Nanobody substitutions against a Vps8 homolog

The target is vacuolar protein sorting-associated protein 8 homolog from Clupeocephala, possibly one domain of it.

Target sequence: MVENSDFTPSQVLEFLCSPDDDSRHTERQQVLLELLQVGGVVQFDEGRLLGLAEKAEFYQICEFLYEQKHLYDKILDCYLRDPLRKEEIFNYIHNLLSMPGYSSEEKHCVWDKALLHIAELVTLDPAKSADLVAMHFPEEVRPIITRLQSLSVCVSLYLCLSFSLFRQ

Starting nanobody, numbered sequentially like the target: QVQLVESGGGLVQPGGSLRLSCVASGFTILSYSMNWFRQAPGKEREFVAGVRHNGSYQYYADSVKGRFTVSRDDAKNTVYLQMNSLKPEDTGVYYCKRNLLSYGRDLWGQGTQVTVSS

The predicted pose of the binder on its target:
């Protein structure tokens, strides 16, 4: 018996977050995300939902919930852990730093976390890393080069920074 | 269906006032920051004002600070833009946007025309 018109919110969560067959993982996350984005139709316990979403590796659900709480550095963590969407982290950082409506403290928390992972970001895409630093934190260029100068990616980053800063 | 519908635009003299409304359907605005943008002929869309969910934090472009006030009425699922001391440079199409930083499609309204002219 698969259909039930009287599912409680708790039963919906357990069904969608169940670790049964990973072949439907994307579908289950998308259904849950759509329910959350509409809002007001199904009331979920947010603490339980976040716990279940973390366990199910539903990073898009986690990001939605963290955005509700204005925990933008936690959203960065979700991108770093999501192998399917990791490269989108650059657009996320750029949009947060560029768009109005986020406090200096919120932007600083995200940038501080990005700096903690700067070697990973530069390895992922040195050109996009250079563009972010040059556009938003040009005063950080020299400290970052100094931190990374022993790594092979430092040359790629240096060349990309020179190009990006010249074209500003 | 999910949509935003703006209204309240019109023709007004310099120094005048208008109040724009943006009504959401198919979702509740409770979970979202809501923004106003505008586009003058031949120019790109530019940010005007916004209000975060929880209603306690409004933010404005420098060009409109002190003249415009953004607000939300979550019970009516509606966002407002009160525009005072209007100038000819405020002329353009005003769009309401649901802000979702992490995910989702951008959701824009159809726009409402504001013309400030003598």
């Amino acid at each position: 018996m698969v259909e039930n018109s009287d599912f409680t919110p708790s039963q919906v969560l357990e069904f969608l977050c169940s670790p049964d067959d990973d072949s439907r993982h994307t579908e289950r996350q998308q259904v849950l995300l759509e329910l959350l984005q509409v809002g007001g139709v199904v009331q979920f316990d947010e603490g339980r939902l976040l716990g279940l979403a973390e366990k199910a590796e539903f990073y898009q659900i986690c990001e939605f919930l963290y955005e509700q709480k204005h925990l933008y550095d936690k959203i960065l963590d979700c991108y770093l852990r999501d192998p399917l969407r990791k490269e989108e982290i650059f657009n996320y950082i750029h949009n947060l730093l560029s768009m109005p409506g986020y406090s200096s403290e919120e932007k600083h928390c995200v940038w501080d976390k990005a700096l903690l992972h700067i070697a990973e970001l530069v390895t992922l895409d040195p050109a996009k890393s250079a563009d972010l630093v040059a556009m938003h934190f040009p005063e950080e260029v020299r400290p970052i080069i100094t931190r990374l100068q022993s790594l092979s990616v430092c040359v790629s980053l240096y060349l990309c920074l020179s190009f990006s800063l010249f074209r500003q | 269906q999910v949509q935003l519908v703006e209204s309240g635009g019109g023709l007004v003299q310099p120094g005048g006032s208008l109040r724009l409304s943006c009504v959401a359907s198919g979702f509740t605005i409770l979970s979202y920051s809501m923004n106003w943008f505008r586009q003058a002929p031949g120019k790109e869309r530019e940010f005007v004002a916004g209000v975060r969910h929880n209603g306690s934090y409004q933010y404005y472009a420098d060009s409109v600070k002190g003249r415009f006030t953004v607000s939300r009425d979550d019970a009516k699922n509606t966002v407002y833009l009160q525009m005072n001391s209007l100038k000819p440079e405020d002329t353009g199409v005003y769009y309401c946007k649901r802000n979702l930083l992490s995910y989702g499609r951008d959701l824009w309204g159809q726009g409402t025309q504001v013309t400030v002219s003598s």

All the structures and effects we discuss come from computation, not from experiment.

Variant 1. Against the parent sequence, the Ser31→Lys, Leu101→Gln, Tyr103→Lys variant loses heavily on predicted affinity. No reliable complex emerges, so we can only examine the old contacts. In CDR1, the Ser31 backbone hydrogen-bonds to target Gln68. In CDR3, Tyr103 rests on target Gln60, while Leu101 nestles among target Tyr72, Tyr92, Asn95, Leu96 and Tyr102. Polar glutamine may suit that largely hydrophobic pocket poorly, though either lysine could share the blame.

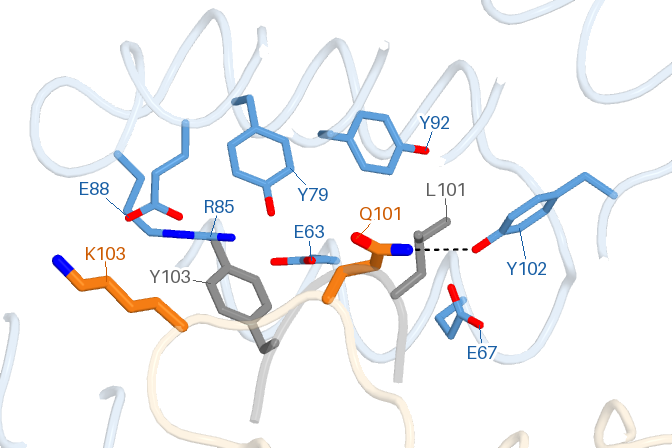
Leu101→Gln and Tyr103→Lys near target Glu67, Tyr92 and Tyr102, with old side chains gray, new ones orange and target residues blue. These views use one predicted model apiece and draw its polar contacts as dashes; a bond that most other predictions lack is treated as absent in the text.

Variant 2. Now Asn35→Tyr, Arg52→Tyr and Tyr103→Phe, which together sharply weaken predicted affinity. Again the binder cannot be placed reliably. Its Asn35 has no lasting contact, but Arg52 in CDR2 forms a salt bridge with target Glu106 and hydrogen-bonds to target His70 and the Gly101 backbone. Neutral tyrosine cannot keep that salt bridge, which is one plausible cause.

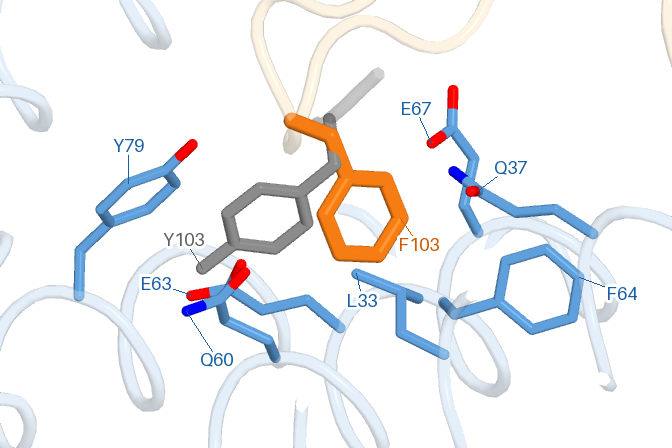
Tyr103→Phe near target Gln60, Glu63 and Phe64.

Variant 3. With Gly26→Glu, Leu101→Phe and Gly104→Asn in place, the binder is predicted to underperform the parent sequence. Binder position 26 still only grazes target Val38, and 104 loses its faint contact with target Gln37. Phenylalanine leaves the leucine's pocket to lie against target Glu63, Phe64 and Glu67, perhaps because its ring is too bulky. Despite new contacts elsewhere, the backbones of binder Thr28 and Ser102 lose hydrogen bonds to target Val38 and Glu67, respectively.

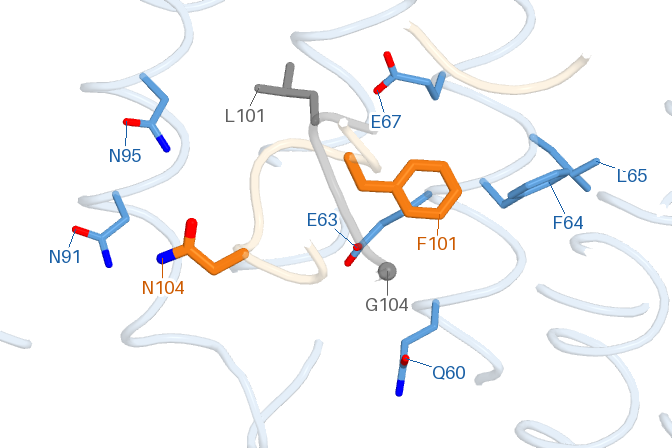
Leu101→Phe and Gly104→Asn near target Glu63, Phe64 and Glu67.

Variant 4. Benchmarked against the parent sequence, the Asn35→Thr, Tyr59→Lys, Leu101→Ile variant ranks far lower for predicted binding. There is no trustworthy structure to inspect. In the parent, CDR2 residue Tyr59 lies against target Pro100 and Gly101, a loop surface that a flat ring should cover better than flexible, charged lysine. Isoleucine also changes the shape offered to the pocket, and we cannot separate these effects.

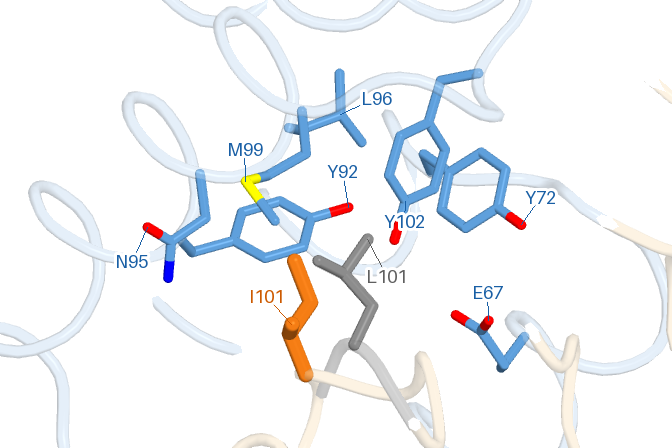
Leu101→Ile near target Tyr72, Tyr92, Leu96 and Tyr102.

Variant 5. Carrying Tyr59→Asn and Gly104→Tyr, the nanobody is expected to be a much weaker binder than the parent sequence. Its position on the target becomes uncertain. Asparagine offers little surface to cover target Pro100 and Gly101. Meanwhile, a large ring replaces a glycine that only brushes target Gln37, which might crowd or stiffen CDR3.

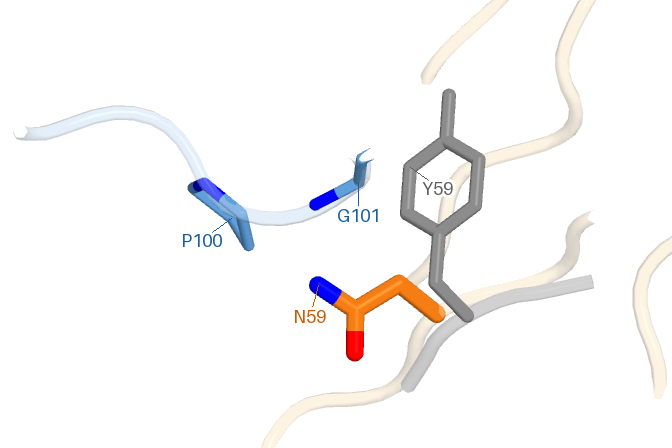
Tyr59→Asn beside target Pro100 and Gly101.

Variant 6. Against the parent sequence, the Tyr32→Thr, Tyr59→Lys, Leu101→Ile variant loses badly on computed affinity. No dependable binding mode appears. Binder Tyr32 leans on target Gln37 and hydrogen-bonds to its backbone, probably beyond threonine's reach. The other two substitutions recur from variant 4, which casts suspicion on the pair without convicting either.

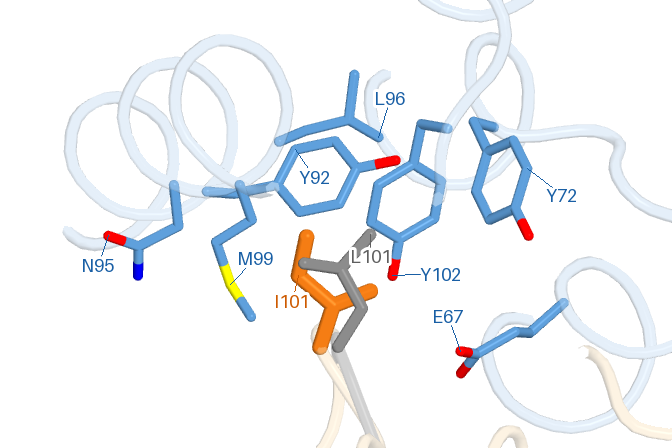
Leu101→Ile among target Tyr92, Asn95, Leu96 and Tyr102.

Variant 7. Next come His53→Asn and Tyr103→Leu, which improve predicted affinity for the target. In CDR2, histidine rests against target Gln68 and His70, whereas asparagine hydrogen-bonds to Gln68. Leucine keeps the contact with target Gln60 and adds Glu63 and Phe64, suggesting a snugger fit along this helix. Neighboring binder Ser102 also settles against target Tyr79 and Tyr92. Either substitution may be responsible, and both enter the parent sequence.

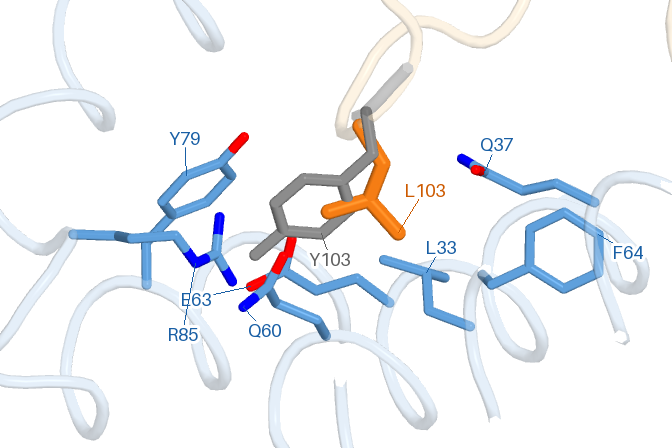
Tyr103→Leu near target Gln60, Glu63 and Phe64.

Variant 8. With Ser31→Leu and Leu101→Val in place, the binder underperforms the parent sequence in the prediction. Leu31 retains the backbone bond to target Gln68 and reaches target Val42. The shorter Val101 stays in the pocket but no longer meets target Asn95. Binder Thr28 loses its backbone bond to target Val38 and its contact with Gly39, so the cost may lie in CDR1 as much as in the pocket.

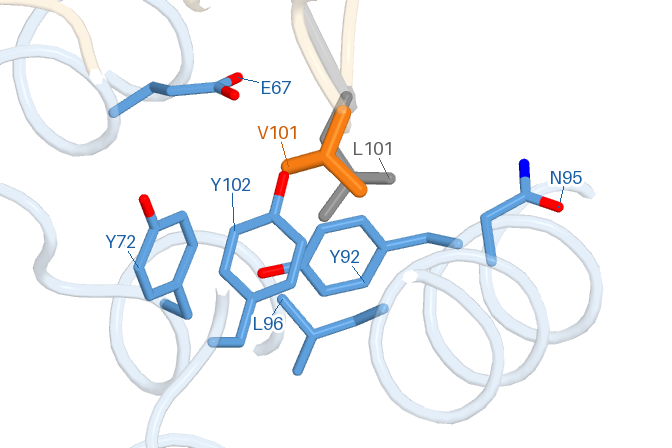
Leu101→Val among target Tyr72, Tyr92, Leu96 and Tyr102.

Variant 9. Benchmarked against the parent sequence, the Ser31→Leu, Tyr32→Phe variant ranks lower for modelled binding. Leu31 now touches target Gln37 and Phe64, still bonding to Gln68. Phe32 keeps the tyrosine's ring contacts with Gln37 and Phe64 but, lacking a hydroxyl, gives up the bond to the Gln37 backbone. That loss may matter in this setting, although nothing here isolates it.

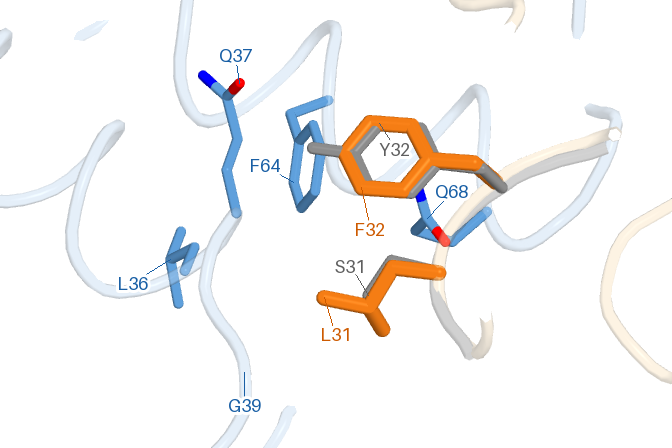
Ser31→Leu and Tyr32→Phe near target Gln37, Phe64 and Gln68.

Variant 10. Carrying Ser31→Leu, Asn99→Ile and Ser102→Ala, the nanobody is predicted to be a stronger binder than the parent sequence. Leu31 this time lies against target Gly39 and Val41. In CDR3, position 99 trades a hydrogen bond to target Tyr102 for nonpolar contact with target Met99. Ala102 sacrifices the serine's side-chain bond to target Glu67, but keeps its backbone bonds to Glu67 and Tyr79 and its contact with Ile75. Binder Leu103 also reaches target Leu33. Added hydrophobic contact plausibly outweighs the lost bonds, and all three substitutions are carried forward.

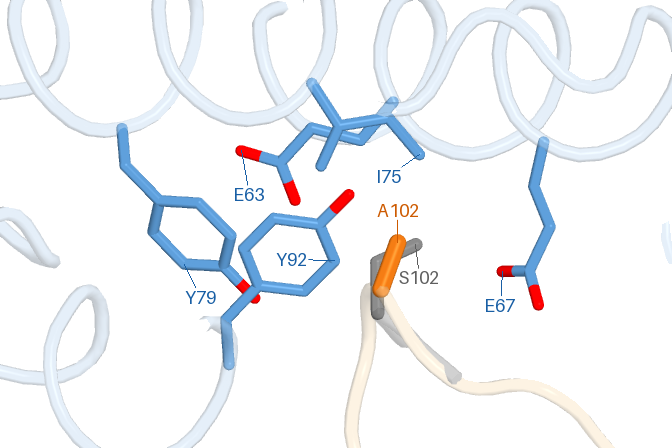
Ser102→Ala near target Glu67, Ile75 and Tyr79.

Variant 11. Against the parent sequence, the Phe27→Ile, Leu101→Ser, Leu103→Gly variant loses by a wide margin on predicted affinity. It yields no credible complex. In the parent, Phe27 in CDR1 touches target Val38, Leu101 fills the pocket, and Leu103 spans target Leu33, Gln60 and Glu63. Shrinking all three probably removes too much nonpolar surface.

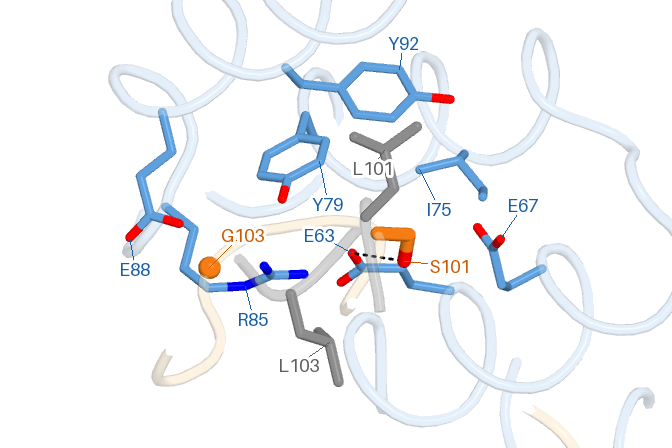
Leu101→Ser and Leu103→Gly near target Glu63, Glu67, Tyr79 and Tyr92.

Variant 12. Consider Phe27→Val, Tyr59→Trp and Arg98→Lys, which greatly weaken computed affinity. Val27 loses target Val38, and the neighboring Thr28 loses its backbone bond to that residue. Trp59 keeps target Gly101 but lets go of Pro100, so an aromatic ring alone does not preserve the fit. Lys98 drops the arginine's marginal contact with target Gln37. The binder appears to loosen at both CDR1 and CDR2.

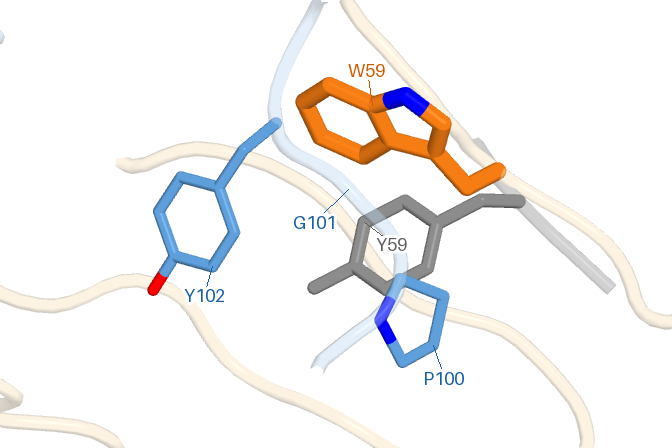
Tyr59→Trp beside target Pro100, Gly101 and Tyr102.

Variant 13. With Gly26→Val, Tyr59→Gly and Leu103→Asp in place, the binder is expected to underperform the parent sequence severely. Without a reliable structure, we must infer why. Glycine removes the ring covering target Pro100, while aspartate brings negative charge to a site bordered by target Leu33 and acidic Glu63. Valine at 26 could also restrict the CDR1 backbone.

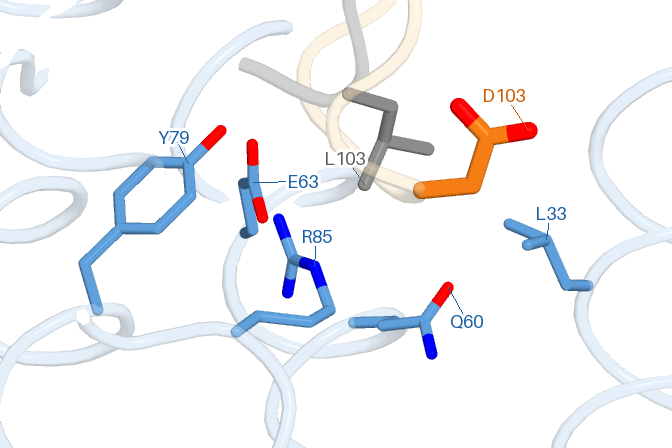
Leu103→Asp near target Leu33, Gln60 and Glu63.

Variant 14. Benchmarked against the parent sequence, the Leu31→Thr, Ala102→Tyr, Arg105→His variant ranks far lower for predicted binding. The new tyrosine touches more of the target, adding Phe64, Tyr92 and Arg85, but loses the alanine's backbone bond to Glu67. Thr31 shifts from target Gly39 and Val41 to Phe64 and Gln68, and His105 loses the arginine's fleeting contacts. Binder Phe27 also leaves target Val38. Perhaps the bulky ring displaces the binder, although the contacts do not fully explain so large a drop.

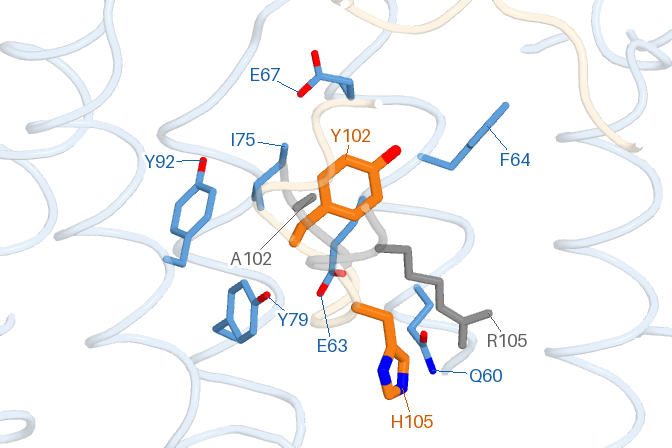
Ala102→Tyr and Arg105→His near target Glu63, Glu67, Tyr79 and Tyr92.

Variant 15. Carrying Tyr32→Phe, Gly55→Thr and Arg105→Leu, the nanobody is modelled as a stronger binder than the parent sequence. Phe32 stays against target Gln37 but loses the hydrogen bond and the contact with Phe64. Thr55 in CDR2 merely skims target His70, as Leu105 does Gln37. CDR1 rearranges: binder Phe27 leaves target Val38, while Thr28 now bonds to the backbones of both Gln37 and Val38. This may compensate for the missing hydroxyl in a way not seen in variant 9, but no single substitution can claim the gain. All three join the parent sequence.

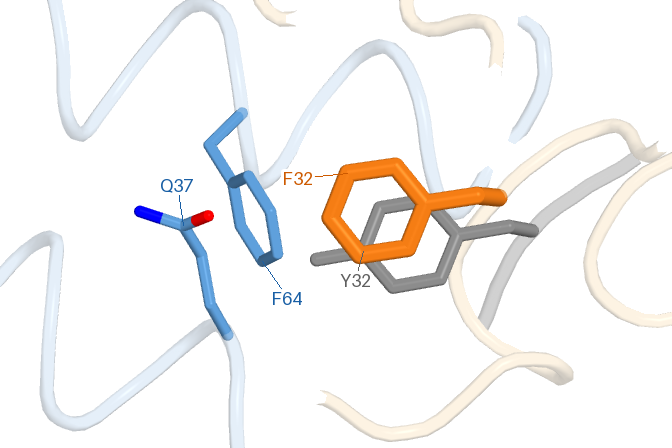
Tyr32→Phe beside target Gln37 and Phe64.

Variant 16. Against the parent sequence, the Ser33→Thr, Leu101→Val variant roughly ties on predicted affinity. In CDR1, Thr33 turns a glancing contact with target Tyr102 into a hydrogen bond. Val101 loses target Tyr72 but keeps the rest of the pocket and its backbone bond to Glu67. The effects may cancel, or both may be small. The parent sequence stays unchanged.

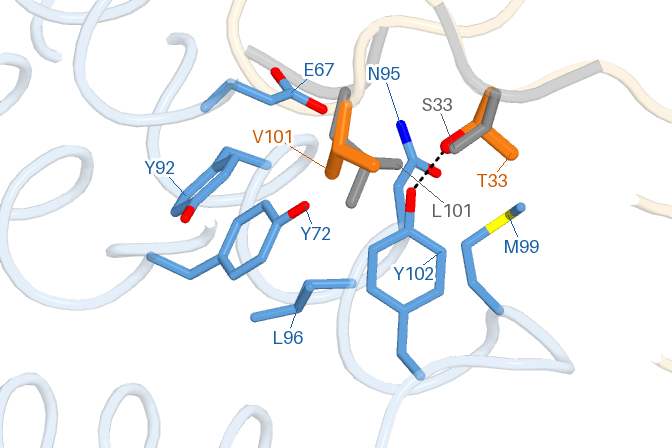
Leu101→Val and Ser33→Thr near target Tyr72, Tyr92, Leu96 and Tyr102.

The best design overall is variant 15, with a confidently modelled interface and far better predicted binding than the start. It carries Ser31→Leu, Tyr32→Phe, His53→Asn, Gly55→Thr, Asn99→Ile, Ser102→Ala, Tyr103→Leu and Arg105→Leu.

Final sequence: QVQLVESGGGLVQPGGSLRLSCVASGFTILLFSMNWFRQAPGKEREFVAGVRNNTSYQYYADSVKGRFTVSRDDAKNTVYLQMNSLKPEDTGVYYCKRILLALGLDLWGQGTQVTVSS

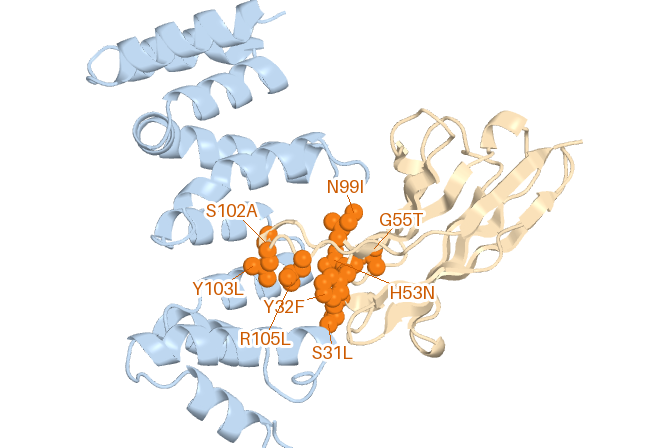
The whole final complex, with the target pale blue, the binder pale orange and side chains that differ from the start as orange spheres.

So what does this target want? Remembering that substitutions always came in groups, we can say the predictions favor a compact, hydrophobic CDR3. Binder Leu101 fills the tyrosine-rich pocket, where valine can be tolerated. Small Ala102 bonds through its backbone to target Glu67 and Tyr79. Binder Ile99 meets target Met99, while Leu100 and Leu103 flank target Phe64.

In CDR2, they favor polar side chains, with Arg52 paired to target Glu106 and Asn53 and Asn54 bonding around target Glu67, Gln68 and His70. Binder Tyr59 and framework Phe47 supply rings against target Pro100. In CDR1, they favor Thr28 bonded to the target backbone at Gln37 and Val38, with nonpolar Leu31 and Phe32 alongside.

The predictions argue against polar or aromatic residues at binder position 101, bulk at 102, charge or glycine at 103, and replacing Arg52 or Tyr59. Every variant that alters Tyr59 is predicted to bind far more weakly.